Interviewer: What surface does this nanobody cover on its target, a lipocalin family protein from Lacibacter?

Designer: Mostly beta strands and neighboring loops, with an aromatic, hydrophobic patch bordered by acidic residues. All structures and binding outcomes here are computed, and none comes from a laboratory measurement.

Interviewer: The target sequence is: MLRSTLKLLPFLFLVLFAANSCKKKSDPKSKTQLVTERDWKMTKFEVKENNNAWDDLLAGQPACDADDRHVFRTNNTYEINEGPSKCVPTDPQIVDNGTWSFGDNETKFIYDGIPFTIDQLDGNTLVISYTDNTSPPDVYYFKITFTH

The starting nanobody, numbered sequentially rather than by an antibody scheme, is: QVQLVESGGGSVQAGGSLRLSCAASGKTYLIFAMGWFRQAPGKEREGVAALNSVKDTTYYADSVKGRFTVSLDNAKNTVYLQMNSLKPEDTALYYCAAGGRFIGPLPRPENYKYWGQGTQVTVSA

A model of the two together, with the target as the first chain:
């Protein structure tokens, strides 16, 4: 009966819609989870003065510094540890530490008290930027890139 | 881990000169500010002279302007303080400081993560 199949079709459609609704918002990782679940390697630290070119302050780092890892923790601290290699073998594994948090509805990444704008945050990449107007007439732009 | 190694302190007569040096080593790739602070007995630590190597900005305390010059050899991560026309009131323990990835105000000691042990400068009348 064509009408009986149409009745079953609305019920099956409701079940599929309800099943899709139960699964439809498998929640993406929170920004906190994205930042804290894995360590990060700082791969670029760029500065621009006014309309000049970007300069990467990390360019030419030795590999033993380039593999240093940022670990951001849910208690709003971070540490930097040596990666798999040390430039000086007797150095401590923990290189440095500081603080981090979100601000402005998770649009800011407050890194050591400096409110960077989050330009990108996904499972592989964190890009943050900051404009420093505190030295008129010059303006300085900072951009930091972290990867896994 | 950043280490600061200071040199050049000592005793001089008023009107004399000294040059302080401070070399930074270790994980210095995120240090953009370096400078000199001093502390006389019973006084708070005060900023003397400092610079930001990225923004090419400098600070001098009013009491030292025209007599002291701060400079940086960026290739060596070494800051210098040339102290001329020294006065008895310049007598203090002088500290090298480094840190503050993006700190604006150079004379604030709370903006510096790393400190040397200090070197004594004594200026006799």

Substitutions are always in the binder, and each round is compared with the current lead. What about F102W with Y114F, both in CDR3?

Designer: Phe102 rests against the target's Phe45, Ile114, Phe116 and Phe142, while Tyr114 hydrogen-bonds to its Asp96. Predicted affinity is lower. Tryptophan reaches the same partners, perhaps fitting less comfortably, and Phe114 lacks the bonding hydroxyl. Either could be responsible.

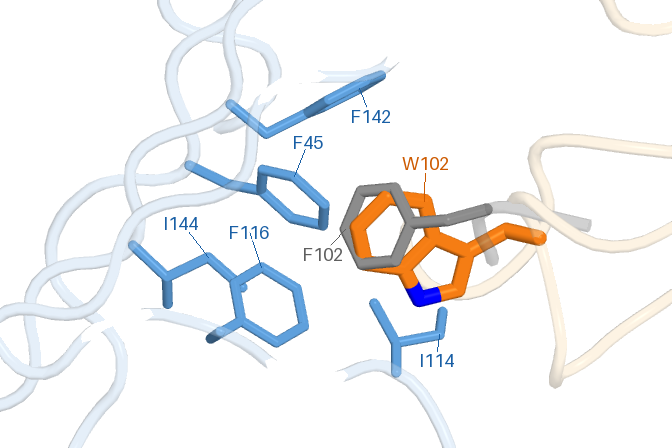
F102W beside target Phe45, Ile114, Phe116 and Phe142, with the old side chain gray, the new one orange and target residues blue. The close-ups each come from a single predicted structure, whose polar contacts are dashed; the discussion ignores those that don't recur across predictions.

Interviewer: How about F32I with K113P?

Designer: Phe32, in CDR1, touches target Phe45 and Leu57. Lys113, in CDR3, forms salt bridges with target Asp96 and Asp112 and bonds to the Asn97 backbone. The variant is expected to be a weaker binder. No reliable binding arrangement emerges, so I can only suspect the lost charge, proline's rigidity or the missing ring.

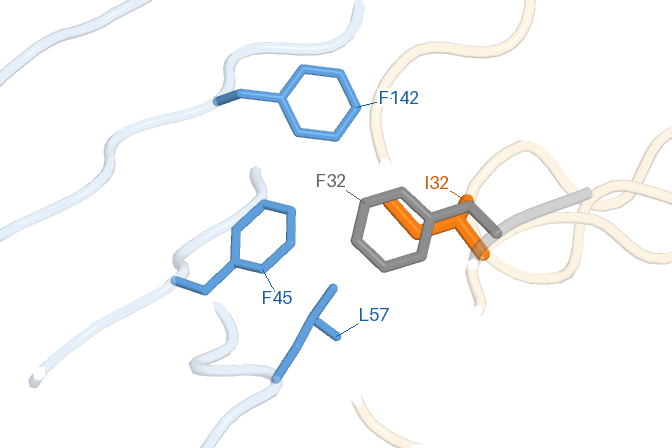
F32I with target Phe45, Leu57 and Phe142.

Interviewer: And F32M with F102A?

Designer: Both replace rings lying against target Phe45. Predicted affinity is about the same. Methionine keeps Phe32's partners, while alanine only grazes target Phe142. The binder's Val54 and Ile103 pick up packing, which may compensate, though its Tyr29 leaves target Leu58. The starting design remains the current lead.

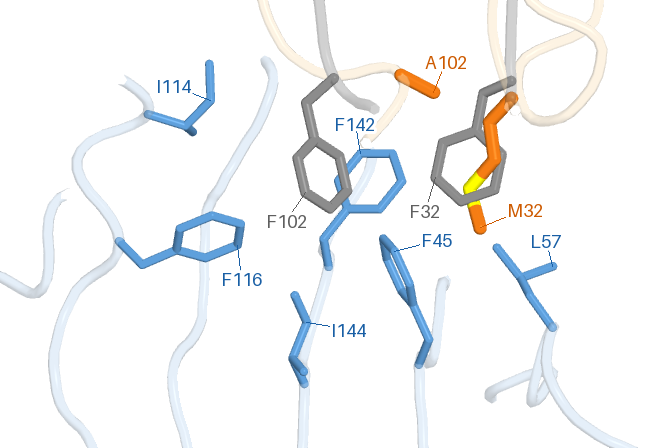
F102A and F32M with target Phe45, Leu57, Phe116 and Phe142.

Interviewer: What if F32Q, F102L and K113E come together?

Designer: They replace those same rings and the lysine facing Asp96 and Asp112. The combination is predicted to destabilize the complex, and its placement is uncertain. Glutamate would plausibly repel the aspartates, but polar glutamine may also suit the hydrophobic patch poorly.

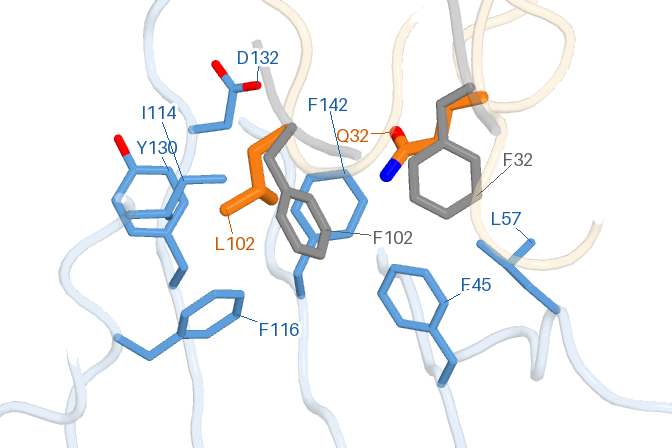
F102L and F32Q with target Phe45, Leu57, Ile114 and Phe142.

Interviewer: What happens with K27W and Y114K?

Designer: Lys27, in CDR1, pairs with target Asp65, Asp68 and Glu82 and touches Val95; Tyr114 bonds to Asp96. Predicted affinity is far lower, with no dependable model of the complex. Putting a bulky neutral ring into that acidic cluster is a likely cause, though the substitutions aren't separated.

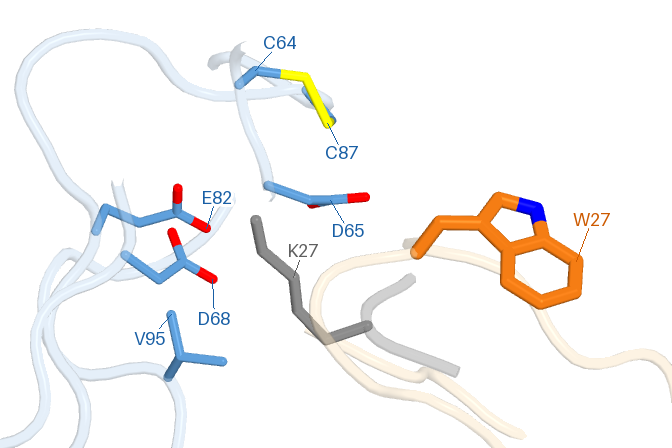
K27W with target Asp65, Asp68, Glu82 and Val95.

Interviewer: And F32M paired with Y114F?

Designer: The original residues contact target Phe45 and Leu57, and Asp96, respectively. Predicted affinity is essentially unchanged. Met32 now meets target Phe142, the binder's Arg101 leans on Phe45, and Phe114 hardly reaches Asp96. The hydroxyl seems dispensable here, which casts some suspicion on tryptophan in the first round.

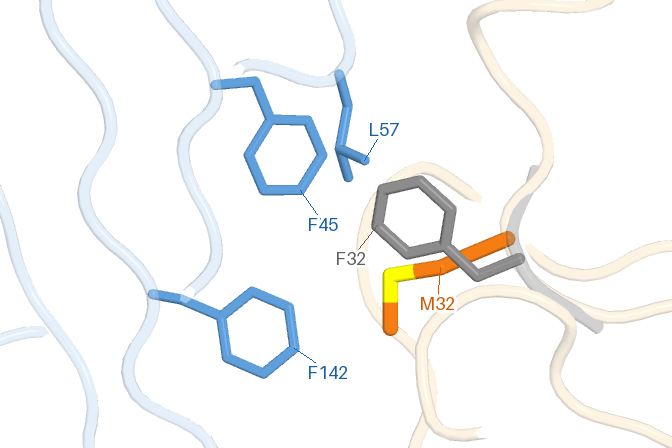
F32M with target Phe45, Leu57 and Phe142.

Interviewer: What do R101F, I103N and R108V do in CDR3?

Designer: Arg101 bonds to target Tyr78 and pairs with Asp96 and Asp112; Ile103 and Arg108 make no lasting contact. This variant is expected to be a stronger binder and becomes the current lead. Phe101 settles against target Phe45, Phe116, Phe142 and Ile144, while the binder's Phe102 gives up Phe45 and Phe142, and its Gln1 leaves target Pro92. Asn103 and Val108 stay clear. Burying the new ring probably helps, with Lys113 still serving the aspartates, but no substitution is isolated.

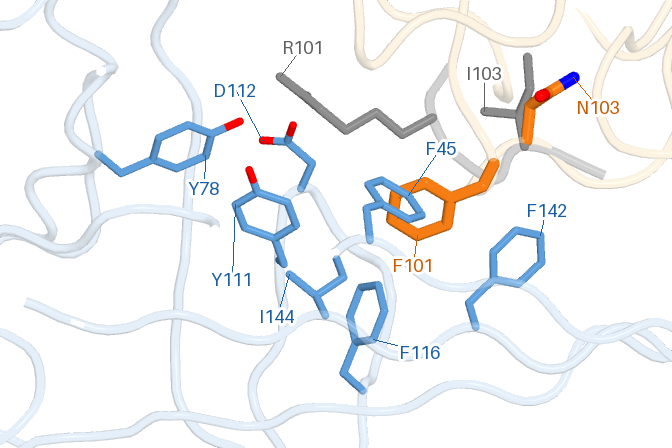
R101F and I103N with target Phe45, Tyr78, Phe116, Phe142 and Ile144.

Interviewer: On that lead, how do K55F and K113L fare?

Designer: Lys55, in CDR2, pairs with target Asp132, bonds to Thr134, Ser135 and the Tyr140 backbone, and lies against Tyr140. Lys113 holds its earlier partners plus Tyr78. The pair is predicted to destabilize the complex severely. The model finds no convincing fit, perhaps because both acidic sites lose their positive partner.

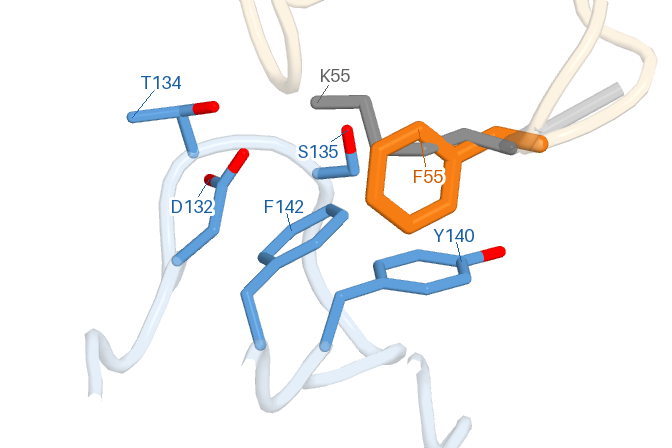
K55F with target Asp132, Thr134, Ser135 and Tyr140, the variant overlaid on the earlier design's pose.

Interviewer: What about V54Y, K55Q and F101Y?

Designer: Val54, in CDR2, touches target Val47, Leu57 and Phe142; Lys55 pairs with Asp132; Phe101 occupies the hydrophobic patch. A weaker binder is expected. Tyr54 retains only Val47, and Gln55 keeps Tyr140 and a hydrogen bond to Asp132 without the salt bridge. Tyr101 leaves the patch and just brushes Asp112, although Phe102 regains Phe142. The hydroxyl may resist burial, but any of these could contribute.

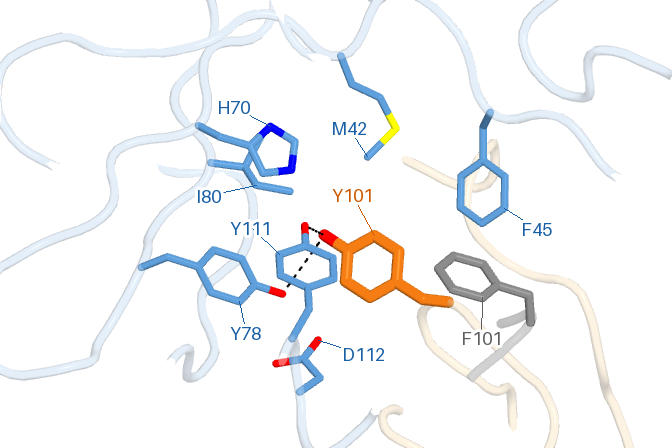
F101Y with target Phe45, Tyr78, Tyr111 and Asp112, the old binder overlaid on the new pose.

Interviewer: And F102G with G104N?

Designer: In this lead, Phe102 touches only target Ile114, and Gly104 has no steady partner. Predicted affinity holds about level. Gly102 skims target Asp132 and Asn104 skims Thr134, while Phe101 extends to Ile114 and Tyr130, possibly covering for the missing ring.

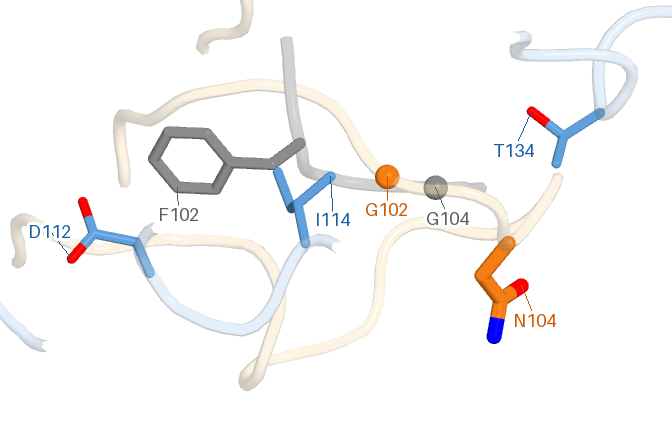
F102G and G104N with target Asp112, Ile114 and Thr134.

Interviewer: How does K55V with F102A compare?

Designer: Lys55 has its polar network around target Asp132, and Phe102 its contact with Ile114. The variant is expected to bind about as well, so the lead stays. Valine keeps only the packing against Tyr140, and alanine has no stable contact. Lys55's network looks less necessary than its extent suggests, perhaps because exposed polar groups can bond to water instead.

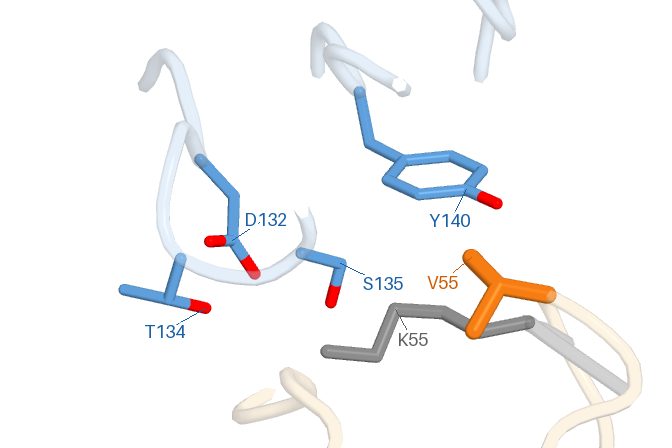
K55V with target Asp132, Thr134, Ser135 and Tyr140.

Interviewer: Then K55L with K113T?

Designer: These replace the lysines facing target Asp132, and Asp96 and Asp112. Predicted affinity is much lower, and no trustworthy arrangement appears. Since valine is tolerated at 55, losing Lys113 is the likelier cause, though leucine could behave differently.

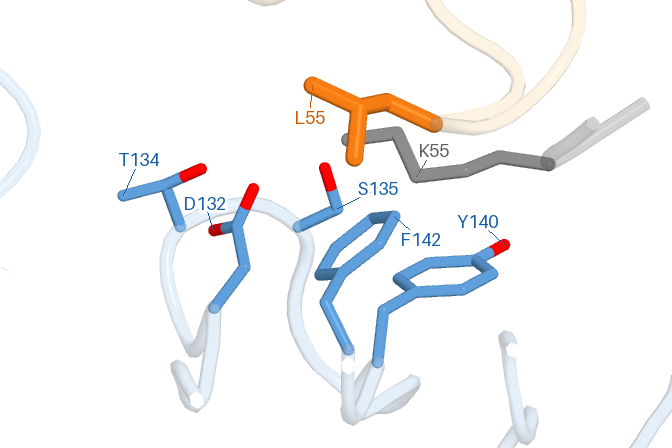
K55L with target Asp132, Thr134, Ser135 and Tyr140.

Interviewer: What comes of L30F, F101Y and G104T?

Designer: Leu30, in CDR1, sits against target Met42 and Phe45, Phe101 fills the patch, and Gly104 is unengaged. The set is predicted to destabilize the complex. Phe30 loses Met42, Thr104 finds no partner, and Tyr101 again turns toward Asp112, with Phe102 returning to Phe45. That repeated displacement suggests the patch disfavors the hydroxyl, although Phe30 may also cost something.

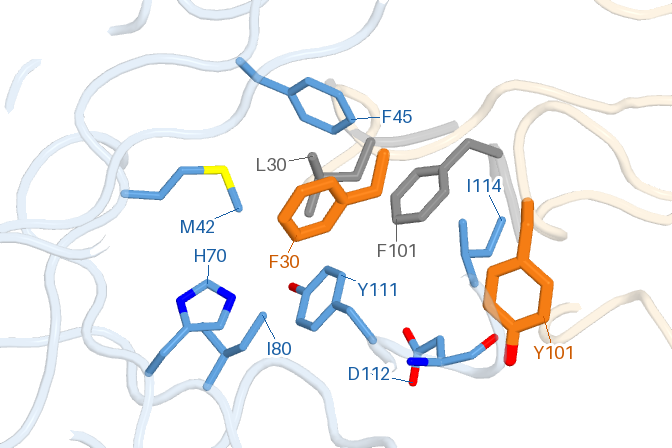
F101Y and L30F with target Met42, Phe45, Tyr111 and Asp112, the old binder overlaid on the new pose.

Interviewer: And G100K with F102S, both in CDR3?

Designer: Gly100 makes no steady contact, and Phe102 touches target Ile114. The pair is predicted to stabilize the complex, giving a new current lead. Lys100 forms salt bridges with target Asp96 and Asp112 and bonds to Tyr78 and Tyr111, much as Arg101 once served this site. Ser102 only grazes Tyr130 and Asp132. The binder's Phe32, Phe101 and Pro105 gain packing on Phe142, Ile114 and Thr134, respectively. Earlier variants with small residues at 102 change little, so the lysine probably matters more, though it never appears alone.

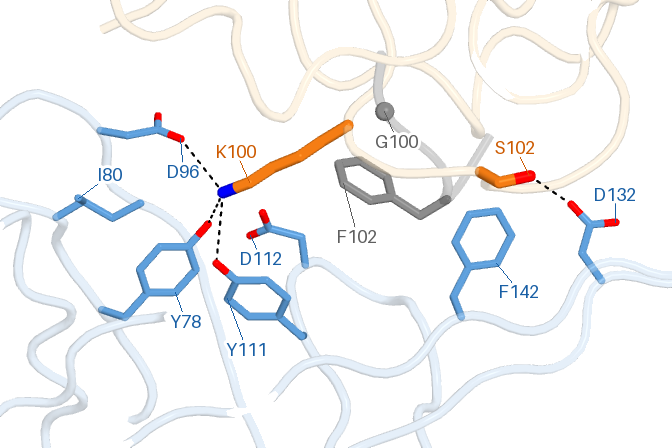
G100K and F102S with target Tyr78, Asp96, Tyr111, Asp112 and Asp132.

Interviewer: From there, what about L30G with K55V?

Designer: Leu30 covers target Met42 and Phe45, and Lys55 bonds around Asp132. Predicted affinity is lower. Glycine scarcely reaches Phe45, and valine keeps only Tyr140. The binder's Val54 loses Val47 and Leu57 and its Pro105 loses Thr134, though Ser102 gains Asp132. Given the earlier tolerance of K55V, I suspect the missing leucine.

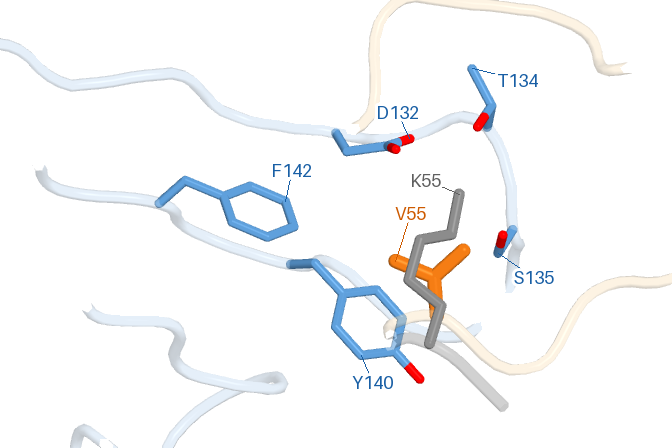
K55V with target Asp132, Thr134, Ser135 and Tyr140.

Interviewer: Suppose L30G and K55V come with D56G?

Designer: Leu30 and Lys55 start with those same partners, while Asp56, in CDR2, has none. This is expected to be a much weaker binder than the lead. Gly56 stays clear, Val55 keeps Tyr140's packing and backbone bond, and the binder's Tyr29 loses its bond to target Asp68. D56G appears to deepen the loss. Contacts hardly explain why; glycine may loosen the loop.

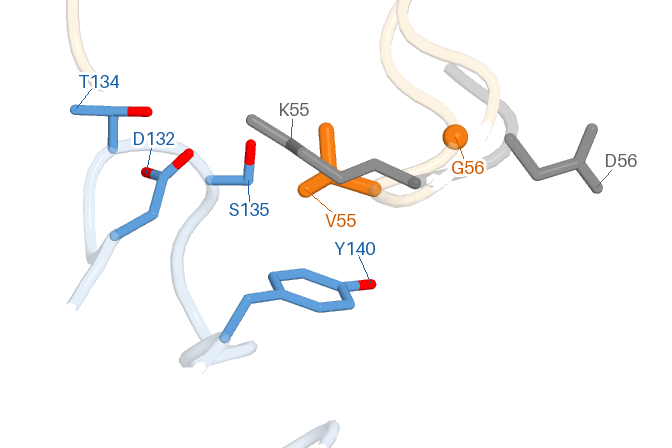
K55V and D56G with target Asp132, Thr134, Ser135 and Tyr140.

Interviewer: And L30G and K55V with P105G?

Designer: Alongside those Leu30 and Lys55 contacts, CDR3's Pro105 rests on target Thr134. Predicted affinity falls far below the lead's. Gly105 loses that contact, Gly30 barely reaches Phe45, and Val55 keeps only Tyr140. The binder's Tyr29, Val54 and Lys100 let go of Asp68, Phe142 and Tyr78, respectively. The added penalty suggests proline helps hold CDR3 in shape.

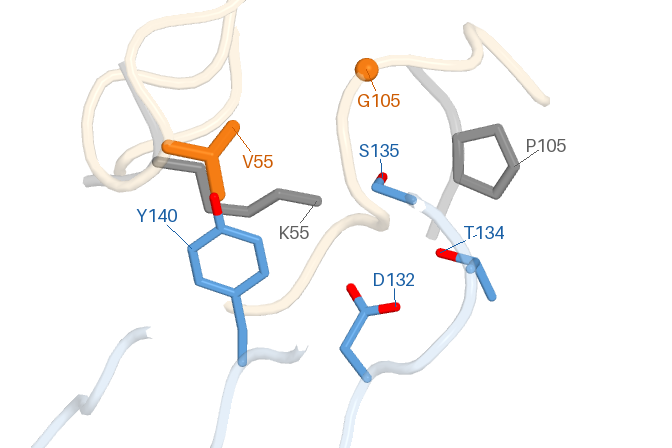
K55V and P105G with target Asp132, Thr134, Ser135 and Tyr140.

Interviewer: Which design is best overall?

Designer: The one carrying G100K, R101F, F102S, I103N and R108V. It is expected to be a far stronger binder than the start, with moderate confidence in its modelled interface.

Its sequence is: QVQLVESGGGSVQAGGSLRLSCAASGKTYLIFAMGWFRQAPGKEREGVAALNSVKDTTYYADSVKGRFTVSLDNAKNTVYLQMNSLKPEDTALYYCAAGKFSNGPLPVPENYKYWGQGTQVTVSA

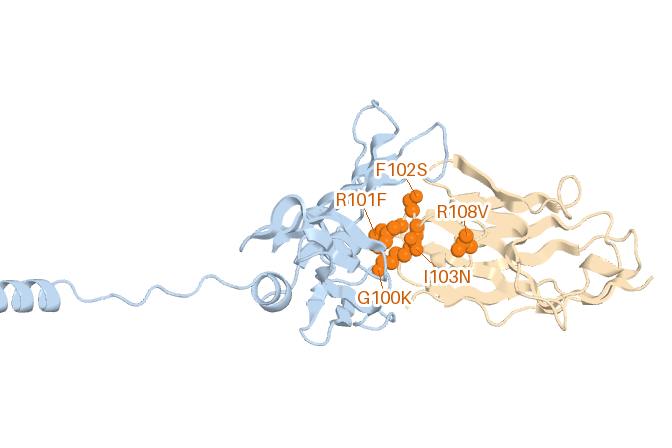
The whole final complex, with the target pale blue, the binder pale orange and side chains that differ from the start as orange spheres.

Interviewer: So what does this target want from a binder?

Designer: The predictions favor hydrophobic packing flanked by positive charge. Phenylalanine at binder position 101 suits the patch around target Phe45, Ile114, Phe116 and Ile144, supported by Leu30, Val54 and Phe32, where methionine also seems acceptable. Lysines at 100 and 113 meet target Asp96 and Asp112, and Lys27 meets Asp65, Asp68 and Glu82. Position 102 can be small, and 55 tolerates valine in at least one setting.

They argue against replacing Lys113 or Lys27, putting tyrosine at 101, or introducing glycine at 30, 56 or 105. These warnings come from combined substitutions, so each residue's share remains an inference.